# Reshaping an antibody against ribosomal protein bL17

Let us begin with a lysine. It lay on a strand of our target, large ribosomal subunit protein bL17 from Pelobacter propionicus, just where heavy- and light-chain loops of the starting antibody Fv converged. Every structure and binding effect described here came from a predictive model, not from an experiment.

The target: MRHLKSGRRLGRKTSHREAMFRNMVTSLFAHEKITTTDAKAKEIRSVAEKMITLGKRGDLHSTRIAAAFIREKSVVTKLFSTIAPRYKERAGGYTRIIKVGSRNGDAAPMSIIELVEEEFTPKASRA

The starting antibody: VH: QVQLVQSGAEVKKPGASVKVSCKASGYTFTDYSINWVRQAPRQGLEWMGMIYPGSGYTRYAQKFKDRVTMTRDTSTSTVYMELSSLRSEDTAVYYCARDLFPDRGVPIFDYWGQGTLVTVSS VL: DIVMTQTPLSLSVTPGQPASISCRSSESLSTVGIVAELYWYLHKPGQPPQLLIYLVSYRASGVPDRFSGSGSGTDFTLKISRVEAEDVGVYYCMQSLKRTATFGGGTKVEIK

Modelled complex:
Amino acid sequence: MRHLKSGRRLGRKTSHREAMFRNMVTSLFAHEKITTTDAKAKEIRSVAEKMITLGKRGDLHSTRIAAAFIREKSVVTKLFSTIAPRYKERAGGYTRIIKVGSRNGDAAPMSIIELVEEEFTPKASRA
Amino acid sequence: QVQLVQSGAEVKKPGASVKVSCKASGYTFTDYSINWVRQAPRQGLEWMGMIYPGSGYTRYAQKFKDRVTMTRDTSTSTVYMELSSLRSEDTAVYYCARDLFPDRGVPIFDYWGQGTLVTVSS
Amino acid sequence: DIVMTQTPLSLSVTPGQPASISCRSSESLSTVGIVAELYWYLHKPGQPPQLLIYLVSYRASGVPDRFSGSGSGTDFTLKISRVEAEDVGVYYCMQSLKRTATFGGGTKVEIK
Repeated sequence: MRHLKSGRRLGRKTSHREAMFRNMVTSLFAHEKITTTDAKAKEIRSVAEKMITLGKRGDLHSTRIAAAFIREKSVVTKLFSTIAPRYKERAGGYTRIIKVGSRNGDAAPMSIIELVEEEFTPKASRA
Repeated sequence: QVQLVQSGAEVKKPGASVKVSCKASGYTFTDYSINWVRQAPRQGLEWMGMIYPGSGYTRYAQKFKDRVTMTRDTSTSTVYMELSSLRSEDTAVYYCARDLFPDRGVPIFDYWGQGTLVTVSS
Repeated sequence: DIVMTQTPLSLSVTPGQPASISCRSSESLSTVGIVAELYWYLHKPGQPPQLLIYLVSYRASGVPDRFSGSGSGTDFTLKISRVEAEDVGVYYCMQSLKRTATFGGGTKVEIK
């Protein structure tokens, strides 16, 4: 009987954790910042920066990879048309993590993860 | 010690513009965003927008985006909020407020100026 | 814009008694794994507003632990375990989910 219980619990925990990370990355691109634990922020940072690198490539293959992970079509569009172009001249460091400390009586330290927002200078506005 | 000192009260006629200043001291001016919040008589608080002095990046509330301009002068550690085409409903106390955390993070207003009363009357 | 609705509009509280203020957003401010960008401010007459609580439940520097915040999704609560005379003023919730901020309408707290 132990055999049946452990297999199902592990599968559900793994699926739930992966779904949470996909939702978190989707929200990060939708709102350009989120607040979570330090551990979760660090875990999703590399995925988020990888997605931005895909957006910088901009080809069909990259769009399909990003769309397979990101939950919302409008967020994929935002990643490729708005977010990734901001970082065209940047080789990394698209996100930052700001520590906000622990709650009273809460053991998990908290952080804000946000997209580094640089001012764009579109060619038309440089006159 | 972080301090935000605003310019004095102003009386304006409808259709004019007002420019309120907020001078910062006690921290690295270019590292933290400054927000503007107002309160009309018998009304609640209303966020107007923000400026990040490090780059001059601004973001405005939709209600004000056609009438508000925020600028900064890094040599005097001062931000400015200019509101144009004034109406009587723009009569309010205007506050500047600094974010708790550096950069353009979340708008957590831990430090506030003393407020500037702007009165719009004919 | 996200609309923030506070209840009640006013409270009259006997000193030493608890108070509770509710704030509801027109759309969810959080999901699993994400803390809502929800804040509480106190505005006393003749003073600028002051930060009480940020990110739902974090007390700002110098704020007594009789103040506590909680909530998720669309529903948030500020509690004062024992109201004191210095707690009088108008309490505002605020959100910043979409990099723009909106305040609730305010809750006036008075001492009986």

That lysine was Lys33. Antibody residues carry the label VH or VL, numbered sequentially along each chain, and unlabelled residues belong to the target. Each mutant was built on and compared with the best design so far, which we will call the template.

## VL L97Q

Our first change, VL L97Q in CDR-L3, was predicted to be tolerated, with no real gain, so the template stayed. The leucine had rested against His31, whereas the more polar glutamine only grazed His31 and Lys33. That hydrophobic contact apparently mattered little here.

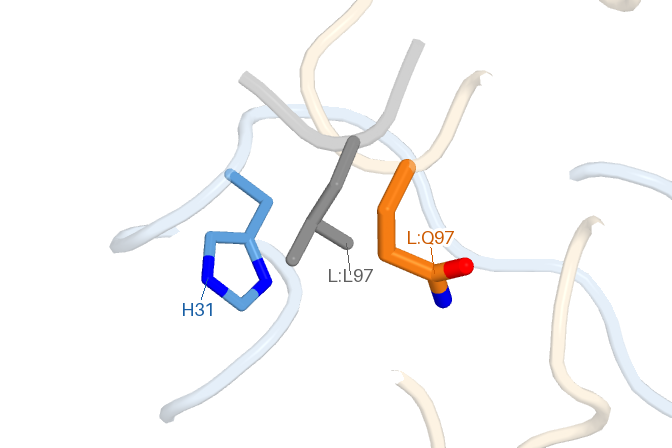
VL L97Q beside His31, with the old side chain in gray, the new one in orange and target residues in blue. In every panel, a dashed line is a polar contact in that particular model; the description keeps to bonds found in a majority of the models.

## VH R104S

In CDR-H3, VH R104S was computed to be neutral and was set aside. The arginine had lain against Glu117 and Glu118, but also near the like charge of Arg96. Serine touched Ile98 instead. Relief from repulsion may have offset the lost contacts.

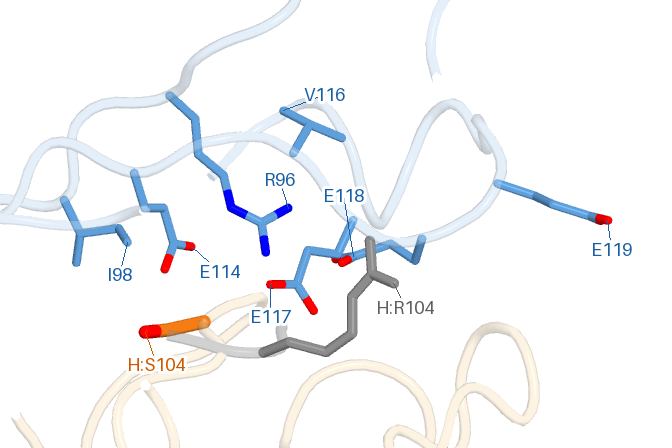
VH R104S with target residues including Arg96, Ile98, Glu117 and Glu118.

## VH Y57G

VH Y57G, in CDR-H2, was level with the template by the score and was not kept. Removing the tyrosine removed its packing and hydrogen bond with Glu117. The pose shifted, however, and VH Tyr52 settled against Phe120, Thr121 and Pro122, perhaps in compensation.

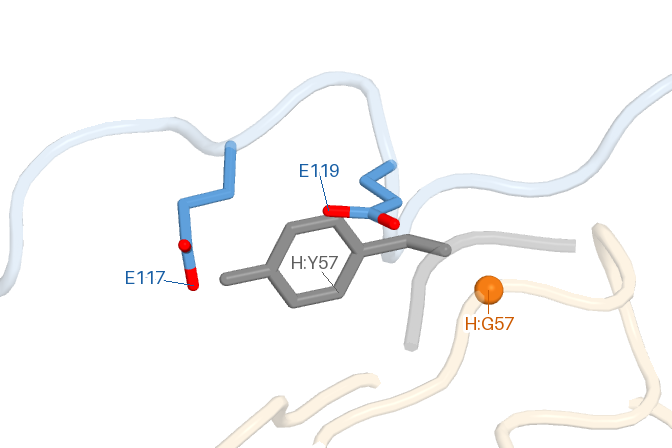
VH Y57G near Glu117 and Glu119.

## VL R59S

The prediction for VL R59S was also neutral, and the template stood. Whether arginine or serine, this CDR-L2 residue only brushed Asn104, so there was probably little to lose.

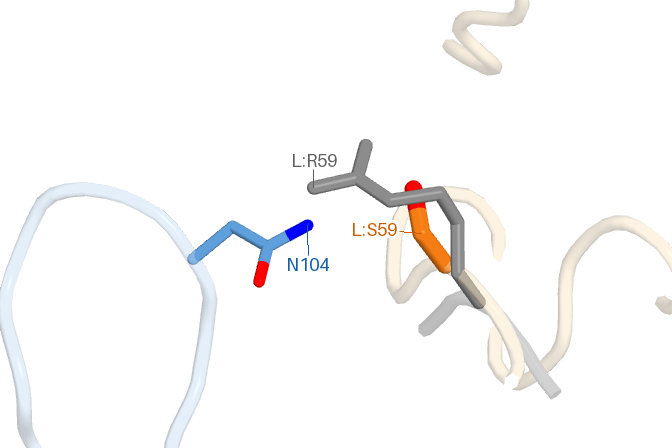
VL R59S next to Asn104.

## VH D103G

VH D103G was computed to be favorable and became the template. Notice that this CDR-H3 change gave up a salt bridge with Arg96, leaving a glycine that only skimmed Arg96, Ile98 and Glu114. VL Arg99 also lost its salt bridge with Glu117. In return, backbone hydrogen bonds formed from VH Gly105 to Glu114 and from VL Leu97 to Lys33. One reading is that removing a negative charge let the loop approach the acidic Glu114.

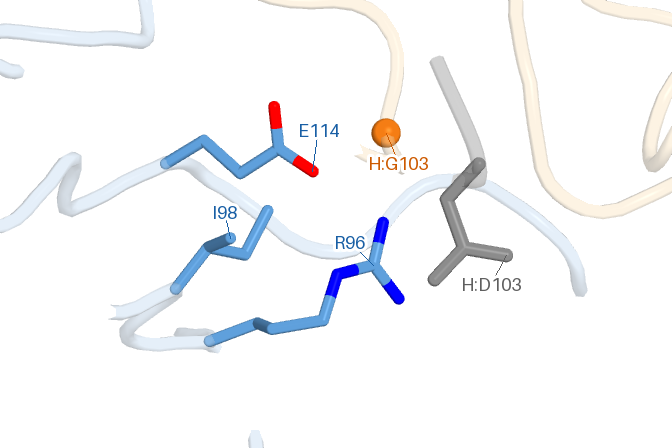
VH D103G among Arg96, Ile98 and Glu114.

## VL Y58F

Next, VL Y58F was predicted to be advantageous, and it too was carried forward. The CDR-L2 tyrosine had lain against Ser102 and Met110. Phenylalanine kept those contacts and added Arg103. Without its hydroxyl, the ring may have fitted more snugly in this particular template.

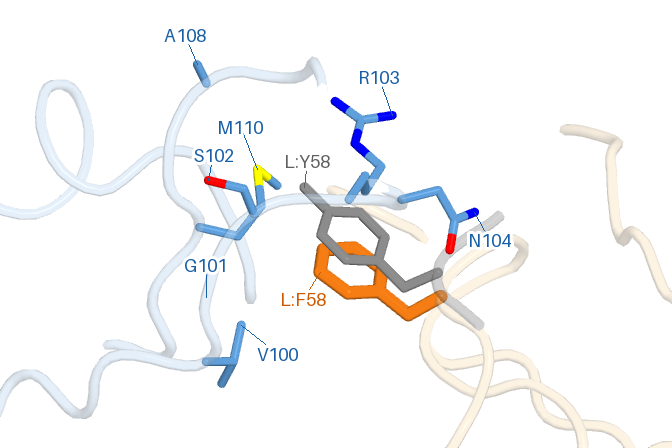
VL Y58F with target residues including Ser102, Arg103 and Met110.

## VL S30G + V32E + E37H + K98R

The mutant VL S30G + V32E + E37H + K98R was far inferior by the score and was dropped. In CDR-L1, VL position 30 had no stable contact before or after. VL Glu32 kept the valine's contact with Met20 and added a hydrogen bond to His16. VL His37 stayed against Lys33 but traded the salt bridge there for a hydrogen bond to Thr35. In CDR-L3, VL Arg98 largely let go of His31.

Across the interface, CDR-H3 lost its hydrogen bonds to Glu114 and Leu115. Those losses, or a charge placed against the greasy Met20, could have been costly, but we cannot blame any single change.

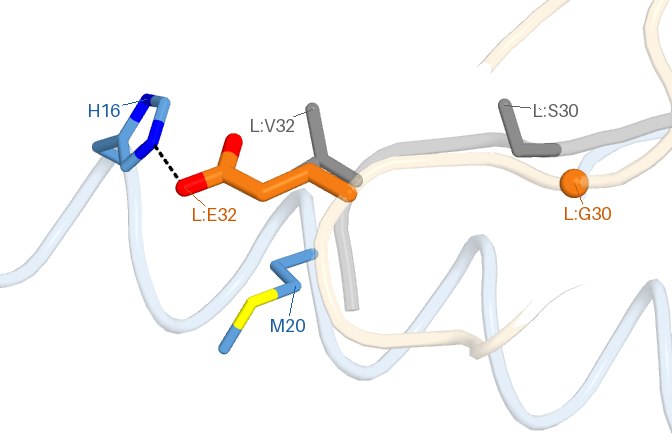
VL V32E + S30G, shown with His16 and Met20.

## VH D99N + R104S + VL G33D + E37H

VH D99N + R104S + VL G33D + E37H was computed to be slightly favorable, and the whole set entered the template. VL Asp33 retained the glycine's backbone hydrogen bond to Thr36, while its new side chain met Met20 and Met24 and formed a salt bridge with Lys40. VL His37 again exchanged the Lys33 salt bridge for a hydrogen bond to Thr35, and it nestled against Lys33 and Ile112.

VH Ser104 surrendered the arginine's bonds to Glu117 and the Leu115 backbone, escaped the repulsion from Arg96, and hydrogen-bonded to Glu114. VH Tyr52 and VH Arg59 took up Glu117. VH position 99 had no lasting contact in either form.

Better charge matching may explain the small gain, but the credit belongs to the set. Remember that the serine alone had been neutral, and the histidine had appeared in a much poorer mutant.

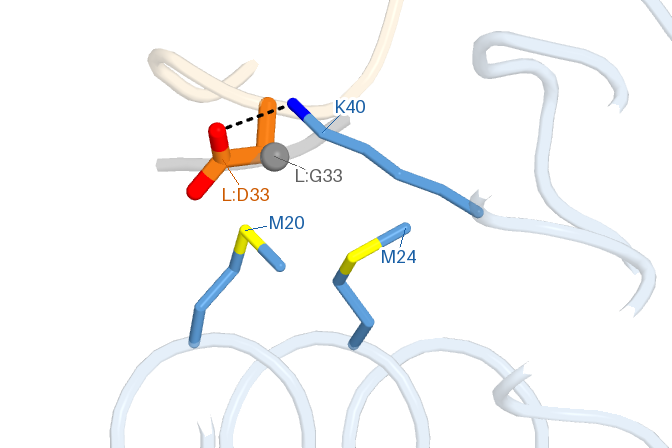
VL G33D with Met20, Met24 and Lys40.

## VH Y52H

VH Y52H was predicted to be tolerated but did not displace the template. The CDR-H2 tyrosine had hydrogen-bonded to Glu117 and leaned on both it and Glu118, while the shorter histidine scarcely reached Glu117. VH Tyr57 gained a hydrogen bond to that glutamate, suggesting that neighbors could cover for one another.

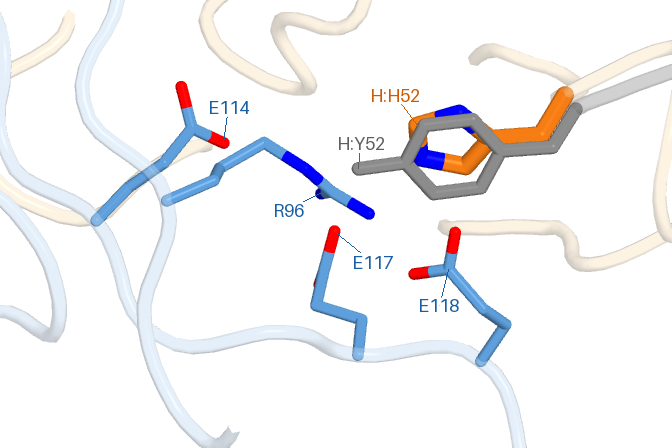
VH Y52H with Arg96, Glu114, Glu117 and Glu118.

## VH F101Y

By the score, VH F101Y was neither superior nor inferior, so phenylalanine stayed. Either ring in CDR-H3 covered the hydrophobic patch of Ile98, Val100 and Ile112, and the added hydroxyl found no evident partner on the target.

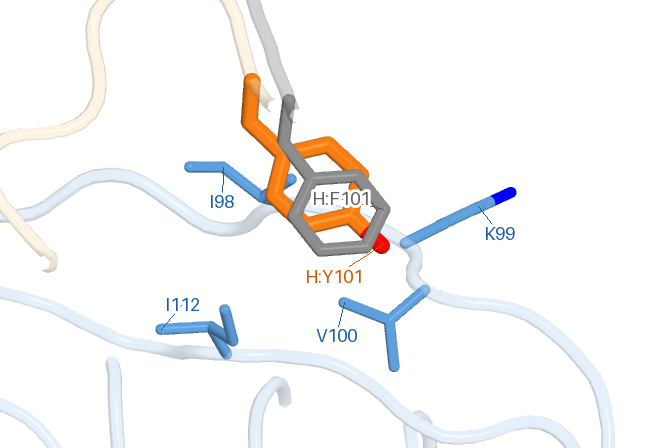
VH F101Y beside Ile98, Lys99, Val100 and Ile112.

## VH G103D + V106Q + VL K98Q + R99Y

The combination VH G103D + V106Q + VL K98Q + R99Y was computed to be unfavorable and was discarded. VH Asp103 kept the glycine's backbone hydrogen bond to Arg96. VH Gln106 stayed on Lys33, reached Ile112 and hydrogen-bonded to Glu114.

The clearer losses lay in CDR-L3. VL Gln98 left His31. VL Arg99 had made salt bridges with Glu32 and Glu117 and a hydrogen bond to the Leu115 backbone. Tyrosine still touched both glutamates and hydrogen-bonded to Glu32, but it could not pair with their charges. Making the antibody more negative near this acidic surface plausibly hurt, though no change was isolated.

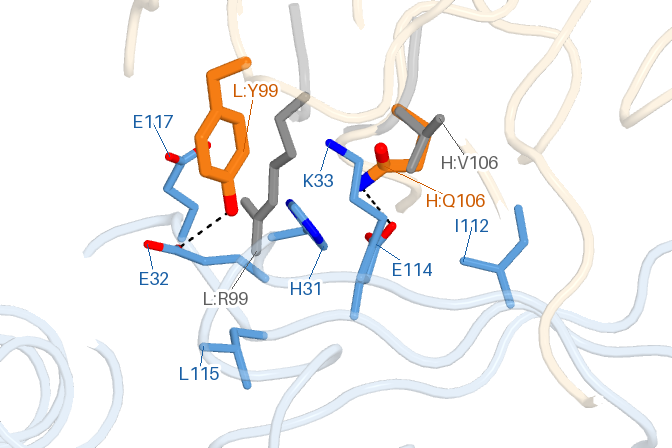
VL R99Y + VH V106Q with target residues including Glu32, Lys33, Glu114 and Glu117.

## VH P102I

VH P102I made no appreciable computed difference and was left behind. Proline and isoleucine alike made only glancing contact with Ile98, so the larger hydrophobic side chain seemingly had little to bury itself against.

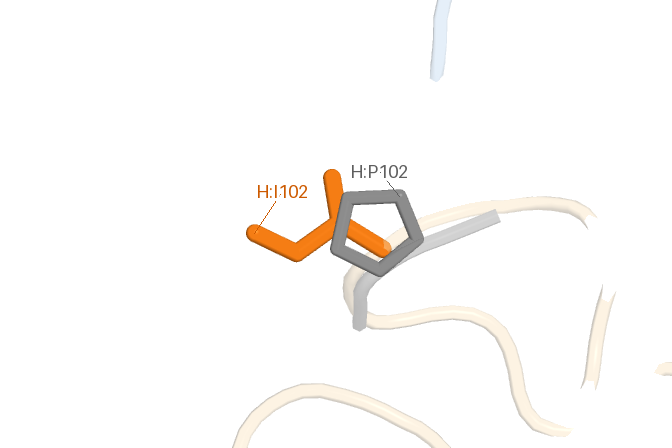
VH P102I, with no target residue close enough to be drawn.

## VH Y57R + VL D33M + I34F + L97S

VH Y57R + VL D33M + I34F + L97S was predicted to be severely damaging, and the template was retained. The antibody could not be placed reliably on the target, so we can speak only of the old contacts. VH Tyr57 had touched Glu117, VL Asp33 had paired with Lys40, VL Ile34 had fitted against the target's Met24 and Ile34, and VL Leu97 had met His31 and Lys33. Losing a charge pair while crowding a hydrophobic contact might have unseated CDR-L1, but that is conjecture.

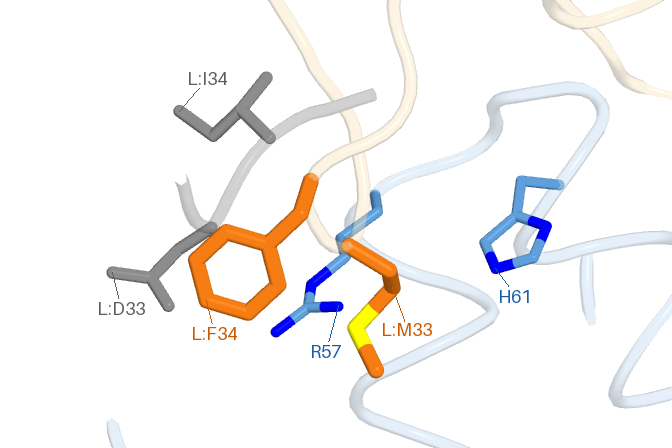
VL D33M + I34F, with the old binder laid onto the new pose and the target's Arg57 and His61 drawn.

## VH G103N

VH G103N was predicted to be tolerated, without benefit, and glycine remained. Asparagine lay against Arg96 in place of the backbone hydrogen bond. So there was room for a side chain, which hints that the original aspartate's drawback was charge more than size.

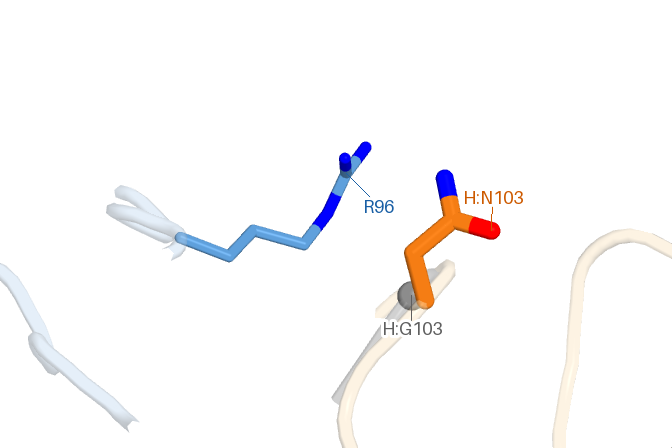
VH G103N next to Arg96.

## VL F58Y

The reversion VL F58Y was about equal to the template by the score and was not adopted. Phenylalanine had contacted Gly101, Ser102, Arg103 and Met110. Tyrosine held only Arg103, to which VL Ser57 gained a hydrogen bond. The earlier advantage of phenylalanine therefore seemed to depend on the surrounding design.

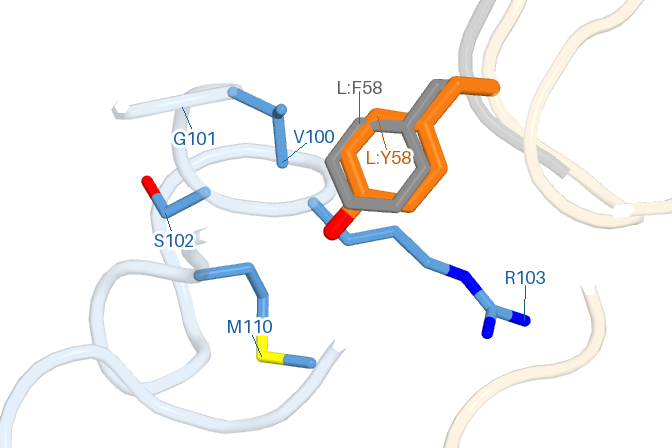
VL F58Y with Val100, Gly101, Ser102, Arg103 and Met110.

## The resulting design and what the target wanted

The best design carried VH D99N + D103G + R104S + VL G33D + E37H + Y58F. It was far superior to the start by the score, and its interface was predicted with confidence.

Its sequence: VH: QVQLVQSGAEVKKPGASVKVSCKASGYTFTDYSINWVRQAPRQGLEWMGMIYPGSGYTRYAQKFKDRVTMTRDTSTSTVYMELSSLRSEDTAVYYCARNLFPGSGVPIFDYWGQGTLVTVSS VL: DIVMTQTPLSLSVTPGQPASISCRSSESLSTVDIVAHLYWYLHKPGQPPQLLIYLVSFRASGVPDRFSGSGSGTDFTLKISRVEAEDVGVYYCMQSLKRTATFGGGTKVEIK

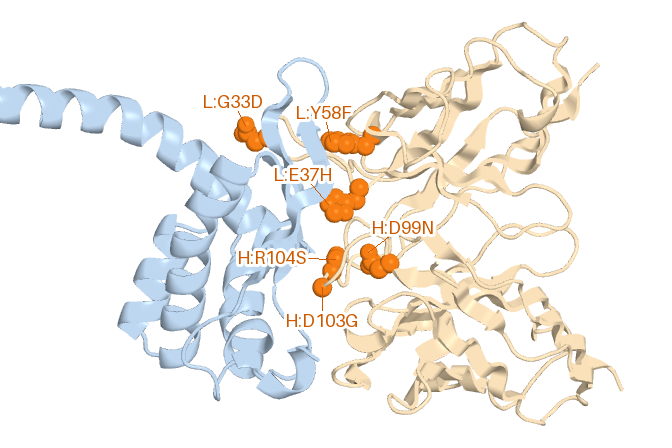
The whole final complex, with the target in pale blue, the binder in pale orange and side chains that differ from the start as orange spheres.

So what did the predictions favor? On the target's strands, they accepted either phenylalanine or tyrosine at VH 101, over Ile98, Val100 and Ile112. Another ring sat at VL 58 by Arg103, where phenylalanine matched or beat tyrosine. Near Arg96 and Glu114, they favored a small uncharged residue at VH 103 and accommodated serine at VH 104.

In CDR-L1, the preferred design placed VL Asp33 by Lys40, VL Ile34 on Met24, VL Val35 along Thr35 and VL His37 against Lys33, though none was tested alone. The acidic Glu32 and Glu117 were met by VL Arg99, with VH Arg59 also pairing with Glu117.

The predictions argued against aspartate at VH 103, and against combinations that stripped positive charge from CDR-L3 or put bulky residues at VL 33 and 34. They also warned against prizing every salt bridge, since a charge that suited one target residue might sit poorly with its neighbor.